Side-chain chemistry of a minibinder against a bacterial hydroxylase domain

A surface that mixes nonpolar patches with charged groups sets a binder a double problem: it must cover the former without stripping water from the latter and leaving them unpaired. The target here, a bacterial aspartyl/asparaginyl/proline hydroxylase domain-containing protein, presented such a surface to a three-helix minibinder of 64 residues. Nothing was measured: all structures were predicted, and each effect reflects how the model scored the interface.

Target sequence: MFLDPKIFPFTAQLEDNWSKIRDEFLALPDNAFDPWVQQQMHGQGWDVYGLFALGEEIAPACEKCPETAKLLKQIKGVSLAGFSRLAPGTHIEAHVGWAKSVYRLHLGLVVPPDCSLRVGEDTRDWEEGKCLIFDDTVEHEAWNHSDRTRGTLLLDFLRPGVKDFNSDIVPEQVLQYIKQLQSVTL

Starting binder: SREEEWQRYDPPYQALDFILKSEMQQLGLDNHREVIKELEKIDAVEAIEIMIEIILELLERLRQ

Predicted complex (target, then binder):
Amino acid sequence: MFLDPKIFPFTAQLEDNWSKIRDEFLALPDNAFDPWVQQQMHGQGWDVYGLFALGEEIAPACEKCPETAKLLKQIKGVSLAGFSRLAPGTHIEAHVGWAKSVYRLHLGLVVPPDCSLRVGEDTRDWEEGKCLIFDDTVEHEAWNHSDRTRGTLLLDFLRPGVKDFNSDIVPEQVLQYIKQLQSVTL
Amino acid sequence: SREEEWQRYDPPYQALDFILKSEMQQLGLDNHREVIKELEKIDAVEAIEIMIEIILELLERLRQ
Repeated sequence: MFLDPKIFPFTAQLEDNWSKIRDEFLALPDNAFDPWVQQQMHGQGWDVYGLFALGEEIAPACEKCPETAKLLKQIKGVSLAGFSRLAPGTHIEAHVGWAKSVYRLHLGLVVPPDCSLRVGEDTRDWEEGKCLIFDDTVEHEAWNHSDRTRGTLLLDFLRPGVKDFNSDIVPEQVLQYIKQLQSVTL
Repeated sequence: SREEEWQRYDPPYQALDFILKSEMQQLGLDNHREVIKELEKIDAVEAIEIMIEIILELLERLRQ
């Protein structure tokens, strides 16, 4: 379902600084964005610019977005973060996510009219400067029924009580690889 | 029956893509979009396995 952002104290920091985040989003060239990787079967009009993966900065991207990166570093357990765009007329069809160990958050950055997210039986509009948080393992769909691009900061973060990244969030082979790197650096 | 777990729109695939792009950029490889385009042509389980193999190889090269 949708969760109240006030449950998560870091949302106040994101909302208080949303215009700095938006300015960095707007400064990126269009060719910096790549299609969401699973669109081979489903989509067009959804692209992203990656900032964090599996708790780590994507250094070239974060260098271009220092204020956003600074805020994301303060959030514990970020498995994925980036800027997310929906082109005019895009519909992300109803589906069920896999990762039971994270919640998904969007912070509205550029939000035309008629941009909405349905989670179960509840539908809400994105709003500039406001967080929406939801459980993506509940059936959900999204759309941009406007003639302009919708931009958000998208992030996935560990649910309360989840201590570390696990196979719900990332393939086991990648987890083993990350552990090997940590062992080598010691 | 339930669809293949690999056909979901999931954070695991997207996080791997962010990592792949970053590692390719650090090695001066500019064909990330072509790699993703080819992976989109095949089964999602196979695509993830190949993506992991590529990431591991690139990281090995970066350590050289």

Each design was made from, and compared with, the best so far, called the parent. Substitutions always refer to the binder.

Arg33Glu, in helix 2, was predicted to bind more weakly. The arginine had formed a salt bridge with target Asp34 and a hydrogen bond to the backbone of target Phe33. The variant could not be placed reliably, plausibly because glutamate cannot donate that bond and would repel the aspartate.

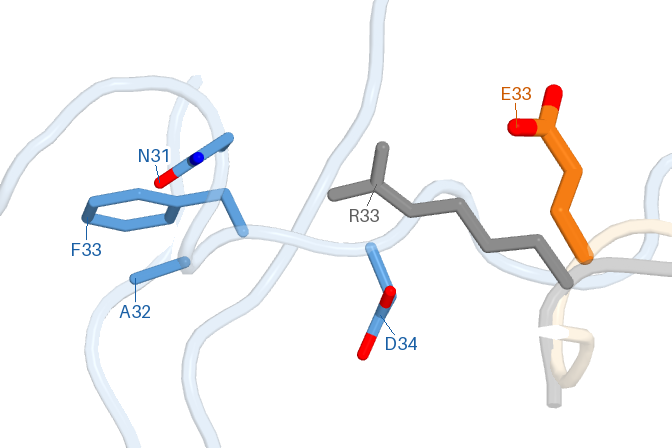
Arg33Glu, with the old side chain in gray, the new one in orange, and target residues including Phe33 and Asp34 in blue. These views use one predicted model apiece and draw its polar contacts as dashes; the text goes by what most predictions agree on, which may be fewer bonds.

Lys21Gly, in helix 1, also weakened predicted binding. Lysine had paired with target Asp34 and hydrogen-bonded to the backbone of target Ala32. Glycine has no side chain to do either and tends to loosen helices, which may explain the uncertain pose.

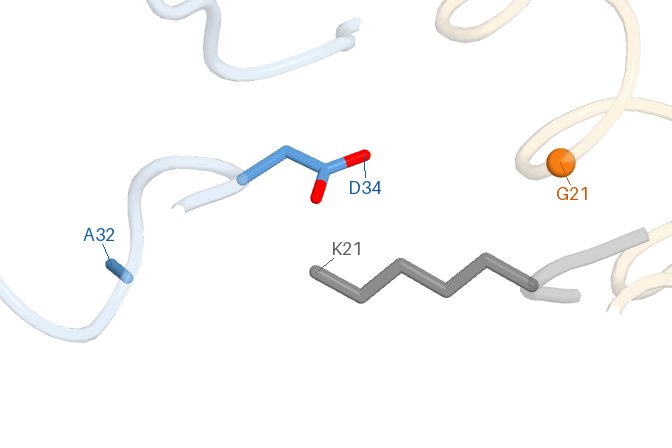
Lys21Gly beside target Ala32 and Asp34.

With Leu56Val, in helix 3, predicted binding was weaker. Leucine had rested against target Tyr177, which the shorter valine may have struggled to reach, although no dependable pose emerged to show this.

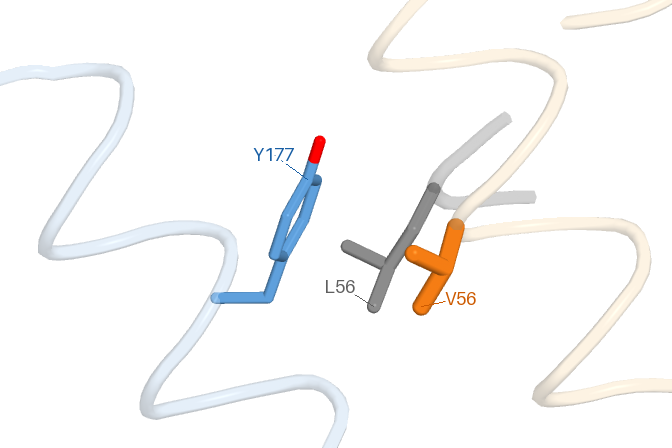
Leu56Val beside target Tyr177.

Phe18Ile, in helix 1, was predicted to bind more weakly. The ring had lain on a nonpolar patch formed by target Val48, Gly50, Ala53, Ile58 and Leu80, and without it the binder's placement was doubtful. Since isoleucine is also hydrophobic, size and flatness probably mattered.

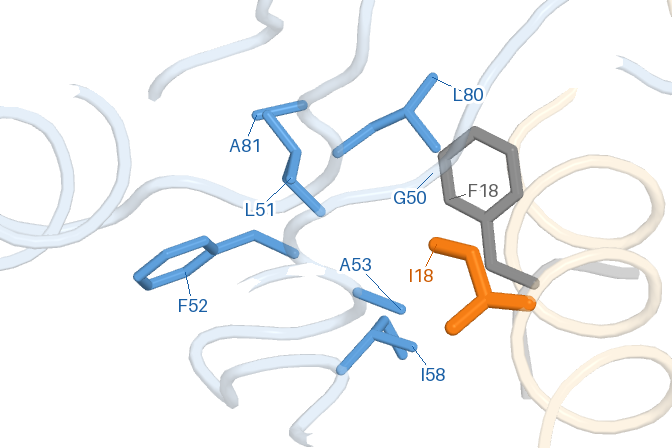
Phe18Ile laid onto the parent's pose, near target Gly50, Ala53, Ile58 and Leu80.

Asp10Glu, in helix 1, made predicted binding far stronger, and this design became the parent. Aspartate had leaned on target Trp98, whereas glutamate hydrogen-bonded to target Trp36 and lay against both it and Val37. Binder Glu3 and Leu56 also gained contact with target Met41 and Gln180, respectively. The extra methylene may have helped through reach, or because glutamate suits a helix better than aspartate.

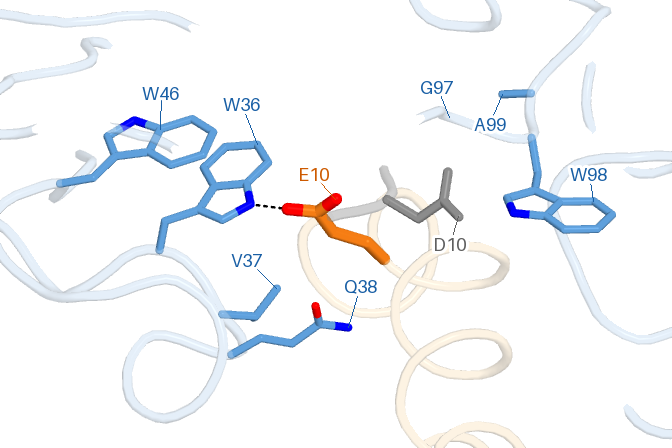
Asp10Glu among target Trp36, Val37 and Trp98.

Pro11Lys, at the next position, was predicted to bind far more weakly and was set aside. Proline had only grazed target Ala99, and the variant had no trustworthy pose. Losing so slight a contact does not explain the result.

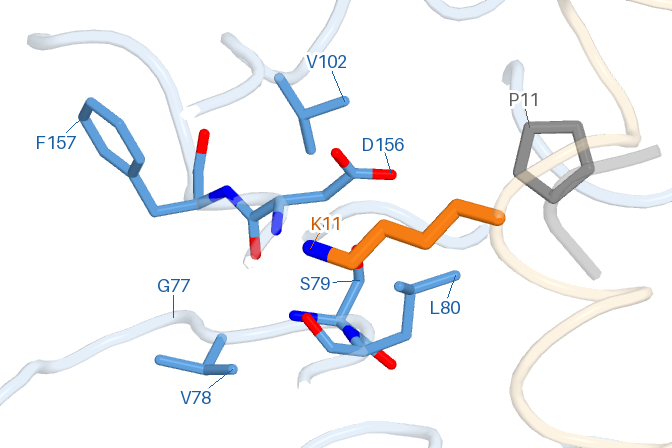
Pro11Lys laid onto the parent's pose, near target Leu80, Val102 and Asp156.

Ile52Phe, in helix 3, gave far weaker predicted binding. Both side chains met target Tyr177 and Ile178, but binder Leu56 lost touch with target Gln180. The bulkier ring may have disturbed how the two helices lay together.

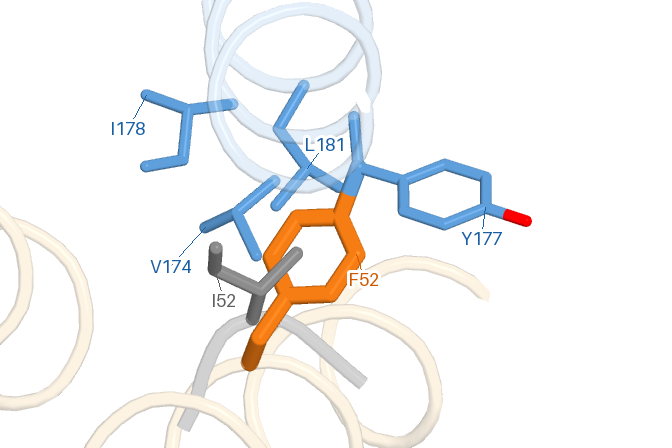
Ile52Phe against target Val174, Tyr177, Ile178 and Leu181.

Leu59Lys, farther along helix 3, was predicted to bind more tightly and joined Glu10 in the parent. Leucine had contacted target Val184, while lysine lay against target Leu181. Lysine can offer its hydrocarbon stem to a nonpolar neighbor and leave its charge in water, which may suit the rim of an interface.

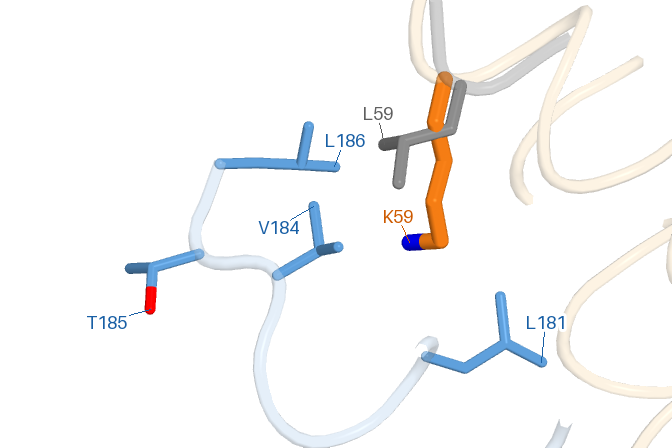
Leu59Lys near target Leu181, Val184 and Leu186.

Arg63Glu, near the end of helix 3, left predicted binding far weaker. Arginine had merely brushed target Val184, and glutamate found no lasting partner. Yet the binder shifted, separating its Tyr9 from target Val170 and its Gln14 from target Val37, and breaking the hydrogen bond from its Lys21 to target Ala32.

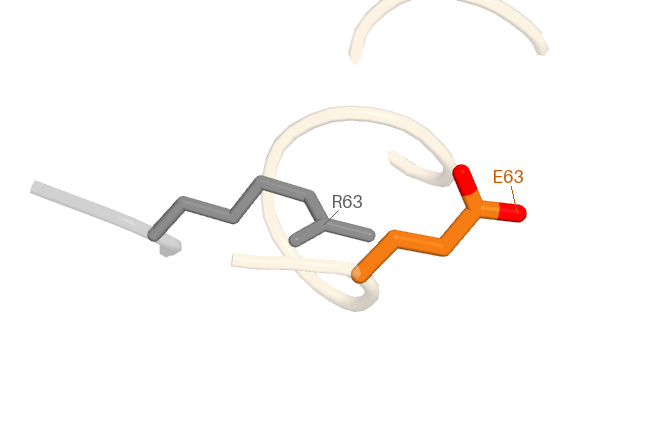
Arg63Glu, with the parent laid onto the new pose and no target residue close enough to draw.

Arg63Gln left predicted binding about the same, and the parent stood. Glutamine likewise had no steady partner, and binder Gln14 again lost target Val37. Arginine therefore seemed dispensable, pointing to the negative charge as the trouble with glutamate, though no direct contact showed why.

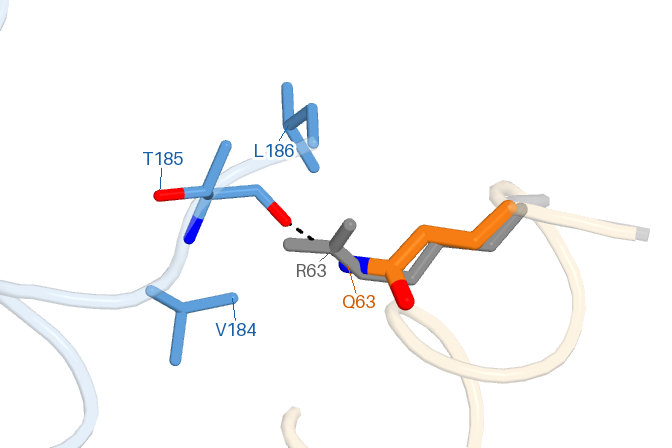
Arg63Gln near target Val184, Thr185 and Leu186.

Phe18Asp was predicted to bind far more weakly. With the ring gone from the patch around target Val48, Ile58 and Leu80, the model found no convincing arrangement. Burying a carboxylate there would be costly, consistent with a larger setback than isoleucine had caused in the earlier parent.

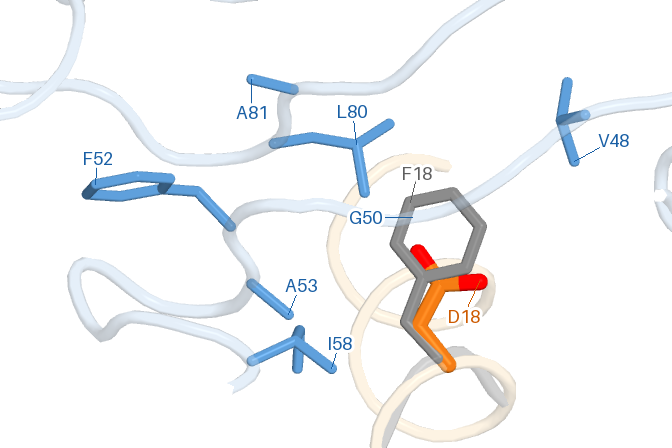
Phe18Asp laid onto the parent's pose, near target Val48, Ala53, Ile58 and Leu80.

With Lys59Arg, predicted binding was essentially unchanged, so lysine stayed. Arginine lay along target Leu181, Val184 and Leu186 and hydrogen-bonded to the backbones of the first two. Binder Leu16 also reached target Ile178, and binder Leu62 reached target Leu186. The added contacts brought no clear benefit, perhaps because exposed hydrogen bonds largely replace those made with water.

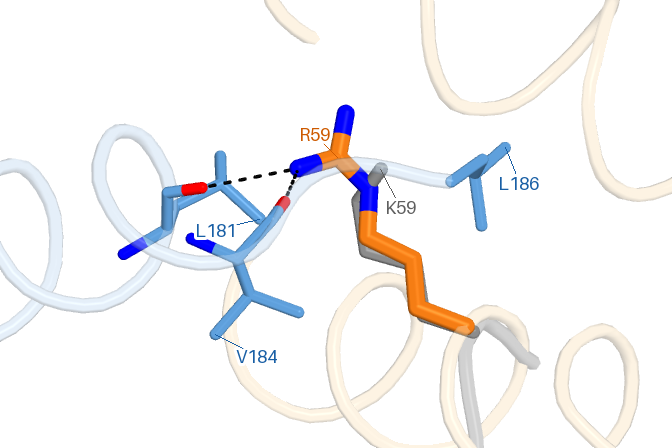
Lys59Arg beside target Leu181, Val184 and Leu186.

Ile55Tyr, in helix 3, made predicted binding far weaker. Isoleucine had sat against target Leu181, but tyrosine only skimmed target Tyr177, and binder Lys59 lost its own contact with target Leu181. The large ring apparently could not take the place of a compact aliphatic group.

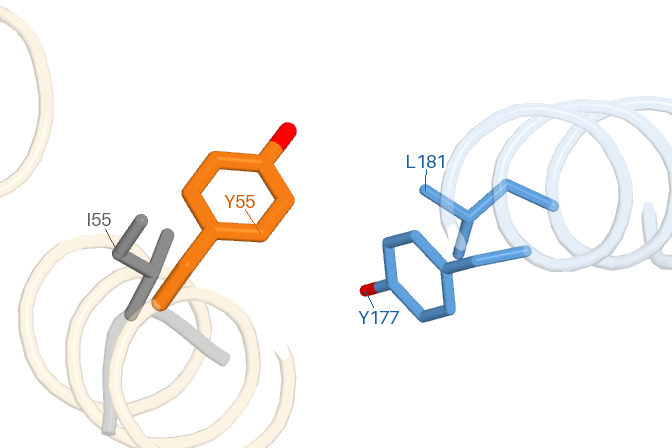
Ile55Tyr beside target Tyr177 and Leu181.

Pro11Lys, now made in the parent carrying Lys59, was predicted to bind more tightly and was kept. Where proline had hardly reached target Ala99, lysine packed against it and formed salt bridges with target Asp136 and Asp156, which presumably outweighed the like charge of nearby target Arg104. Binder Leu16 gained target Ile178, and binder Glu40 met target Val37 as binder Gln14 lost its packing there. The same substitution had fared far worse in a parent differing only at position 59. The contacts do not explain this reversal, which warns against judging a substitution in one background.

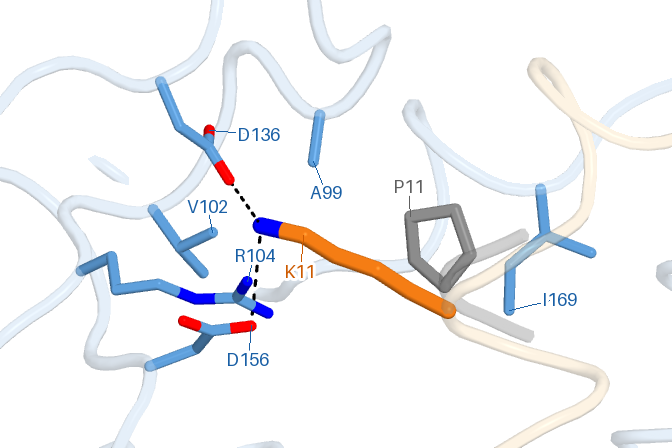
Pro11Lys among target Ala99, Arg104, Asp136 and Asp156.

Glu10Ala was predicted to bind about as tightly as the parent, which retained glutamate. Glutamate had hydrogen-bonded to target Trp36 and His42 and contacted target Val37 and Met41. Alanine scarcely reached target Trp36 and Val37, and contacts rearranged along the target helix from Gln173 to Ile178. The earlier gain from Asp10Glu may thus have owed more to removing aspartate than to new hydrogen bonds, since alanine and glutamate both favor helices.

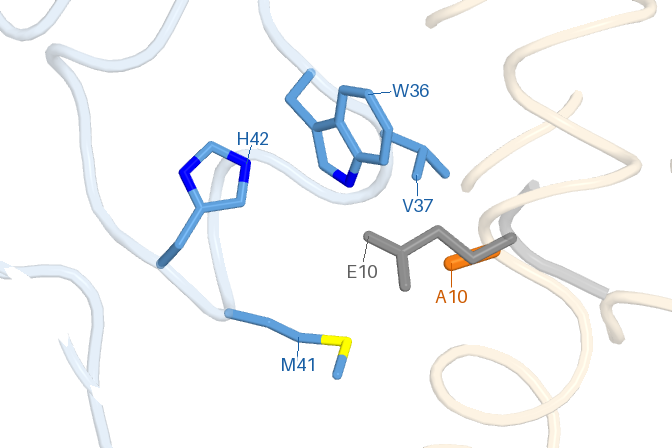
Glu10Ala near target Trp36, Val37, Met41 and His42.

Gln7Glu, in helix 1, made no appreciable difference to predicted binding and was not carried forward. Both side chains rested on target Met41, although binder Glu10 lost its contact with that residue. Their similar shape probably counted for more than their charge.

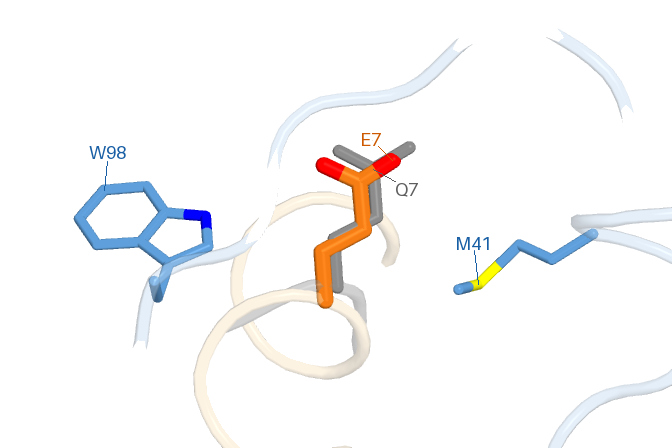
Gln7Glu beside target Met41 and Trp98.

Lys11Asn weakened predicted binding, so lysine remained. Asparagine made only glancing contact with target Ala99, Arg104, Asp136 and Asp156, and binder Glu40 lost target Val37. The short, neutral amide could form no salt bridges, supporting the inference that length and positive charge helped in this parent.

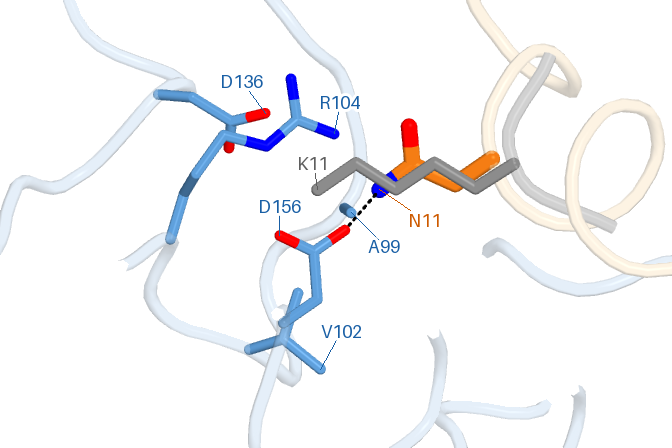
Lys11Asn among target Ala99, Arg104, Asp136 and Asp156.

The highest-ranked design of the series was Asp10Glu + Pro11Lys + Leu59Lys. It had a confidently modelled interface and was predicted to bind far more tightly than the start.

Final binder: SREEEWQRYEKPYQALDFILKSEMQQLGLDNHREVIKELEKIDAVEAIEIMIEIILELKERLRQ

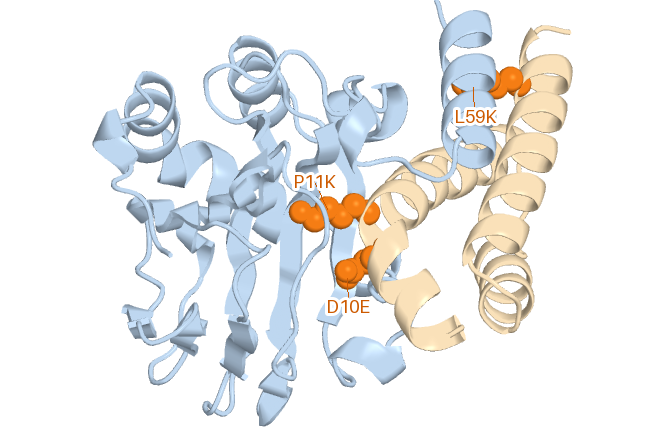
The whole final complex, with the target in pale blue, the binder in pale orange, and the side chains that differ from the start as orange spheres.

For this target, the predictions favored an aromatic ring at binder position 18, on the patch around target Ile58 and Leu80, and positive side chains at binder positions 21 and 33, beside target Asp34. Along the target helix bearing Tyr177 and Leu181, they favored the binder's aliphatic Ile52, Ile55 and Leu56, followed by lysine or arginine at 59. Binder position 10 accepted glutamate or alanine, and lysine at 11 suited target Asp136 and Asp156, though only with binder Lys59 present. The choices to avoid in the binder were aspartate at 10, asparagine in place of lysine at 11, loss of the ring at 18 or the positive charges at 21 and 33, aromatic bulk at 52 or 55, a shorter side chain at 56, and negative charge at 63.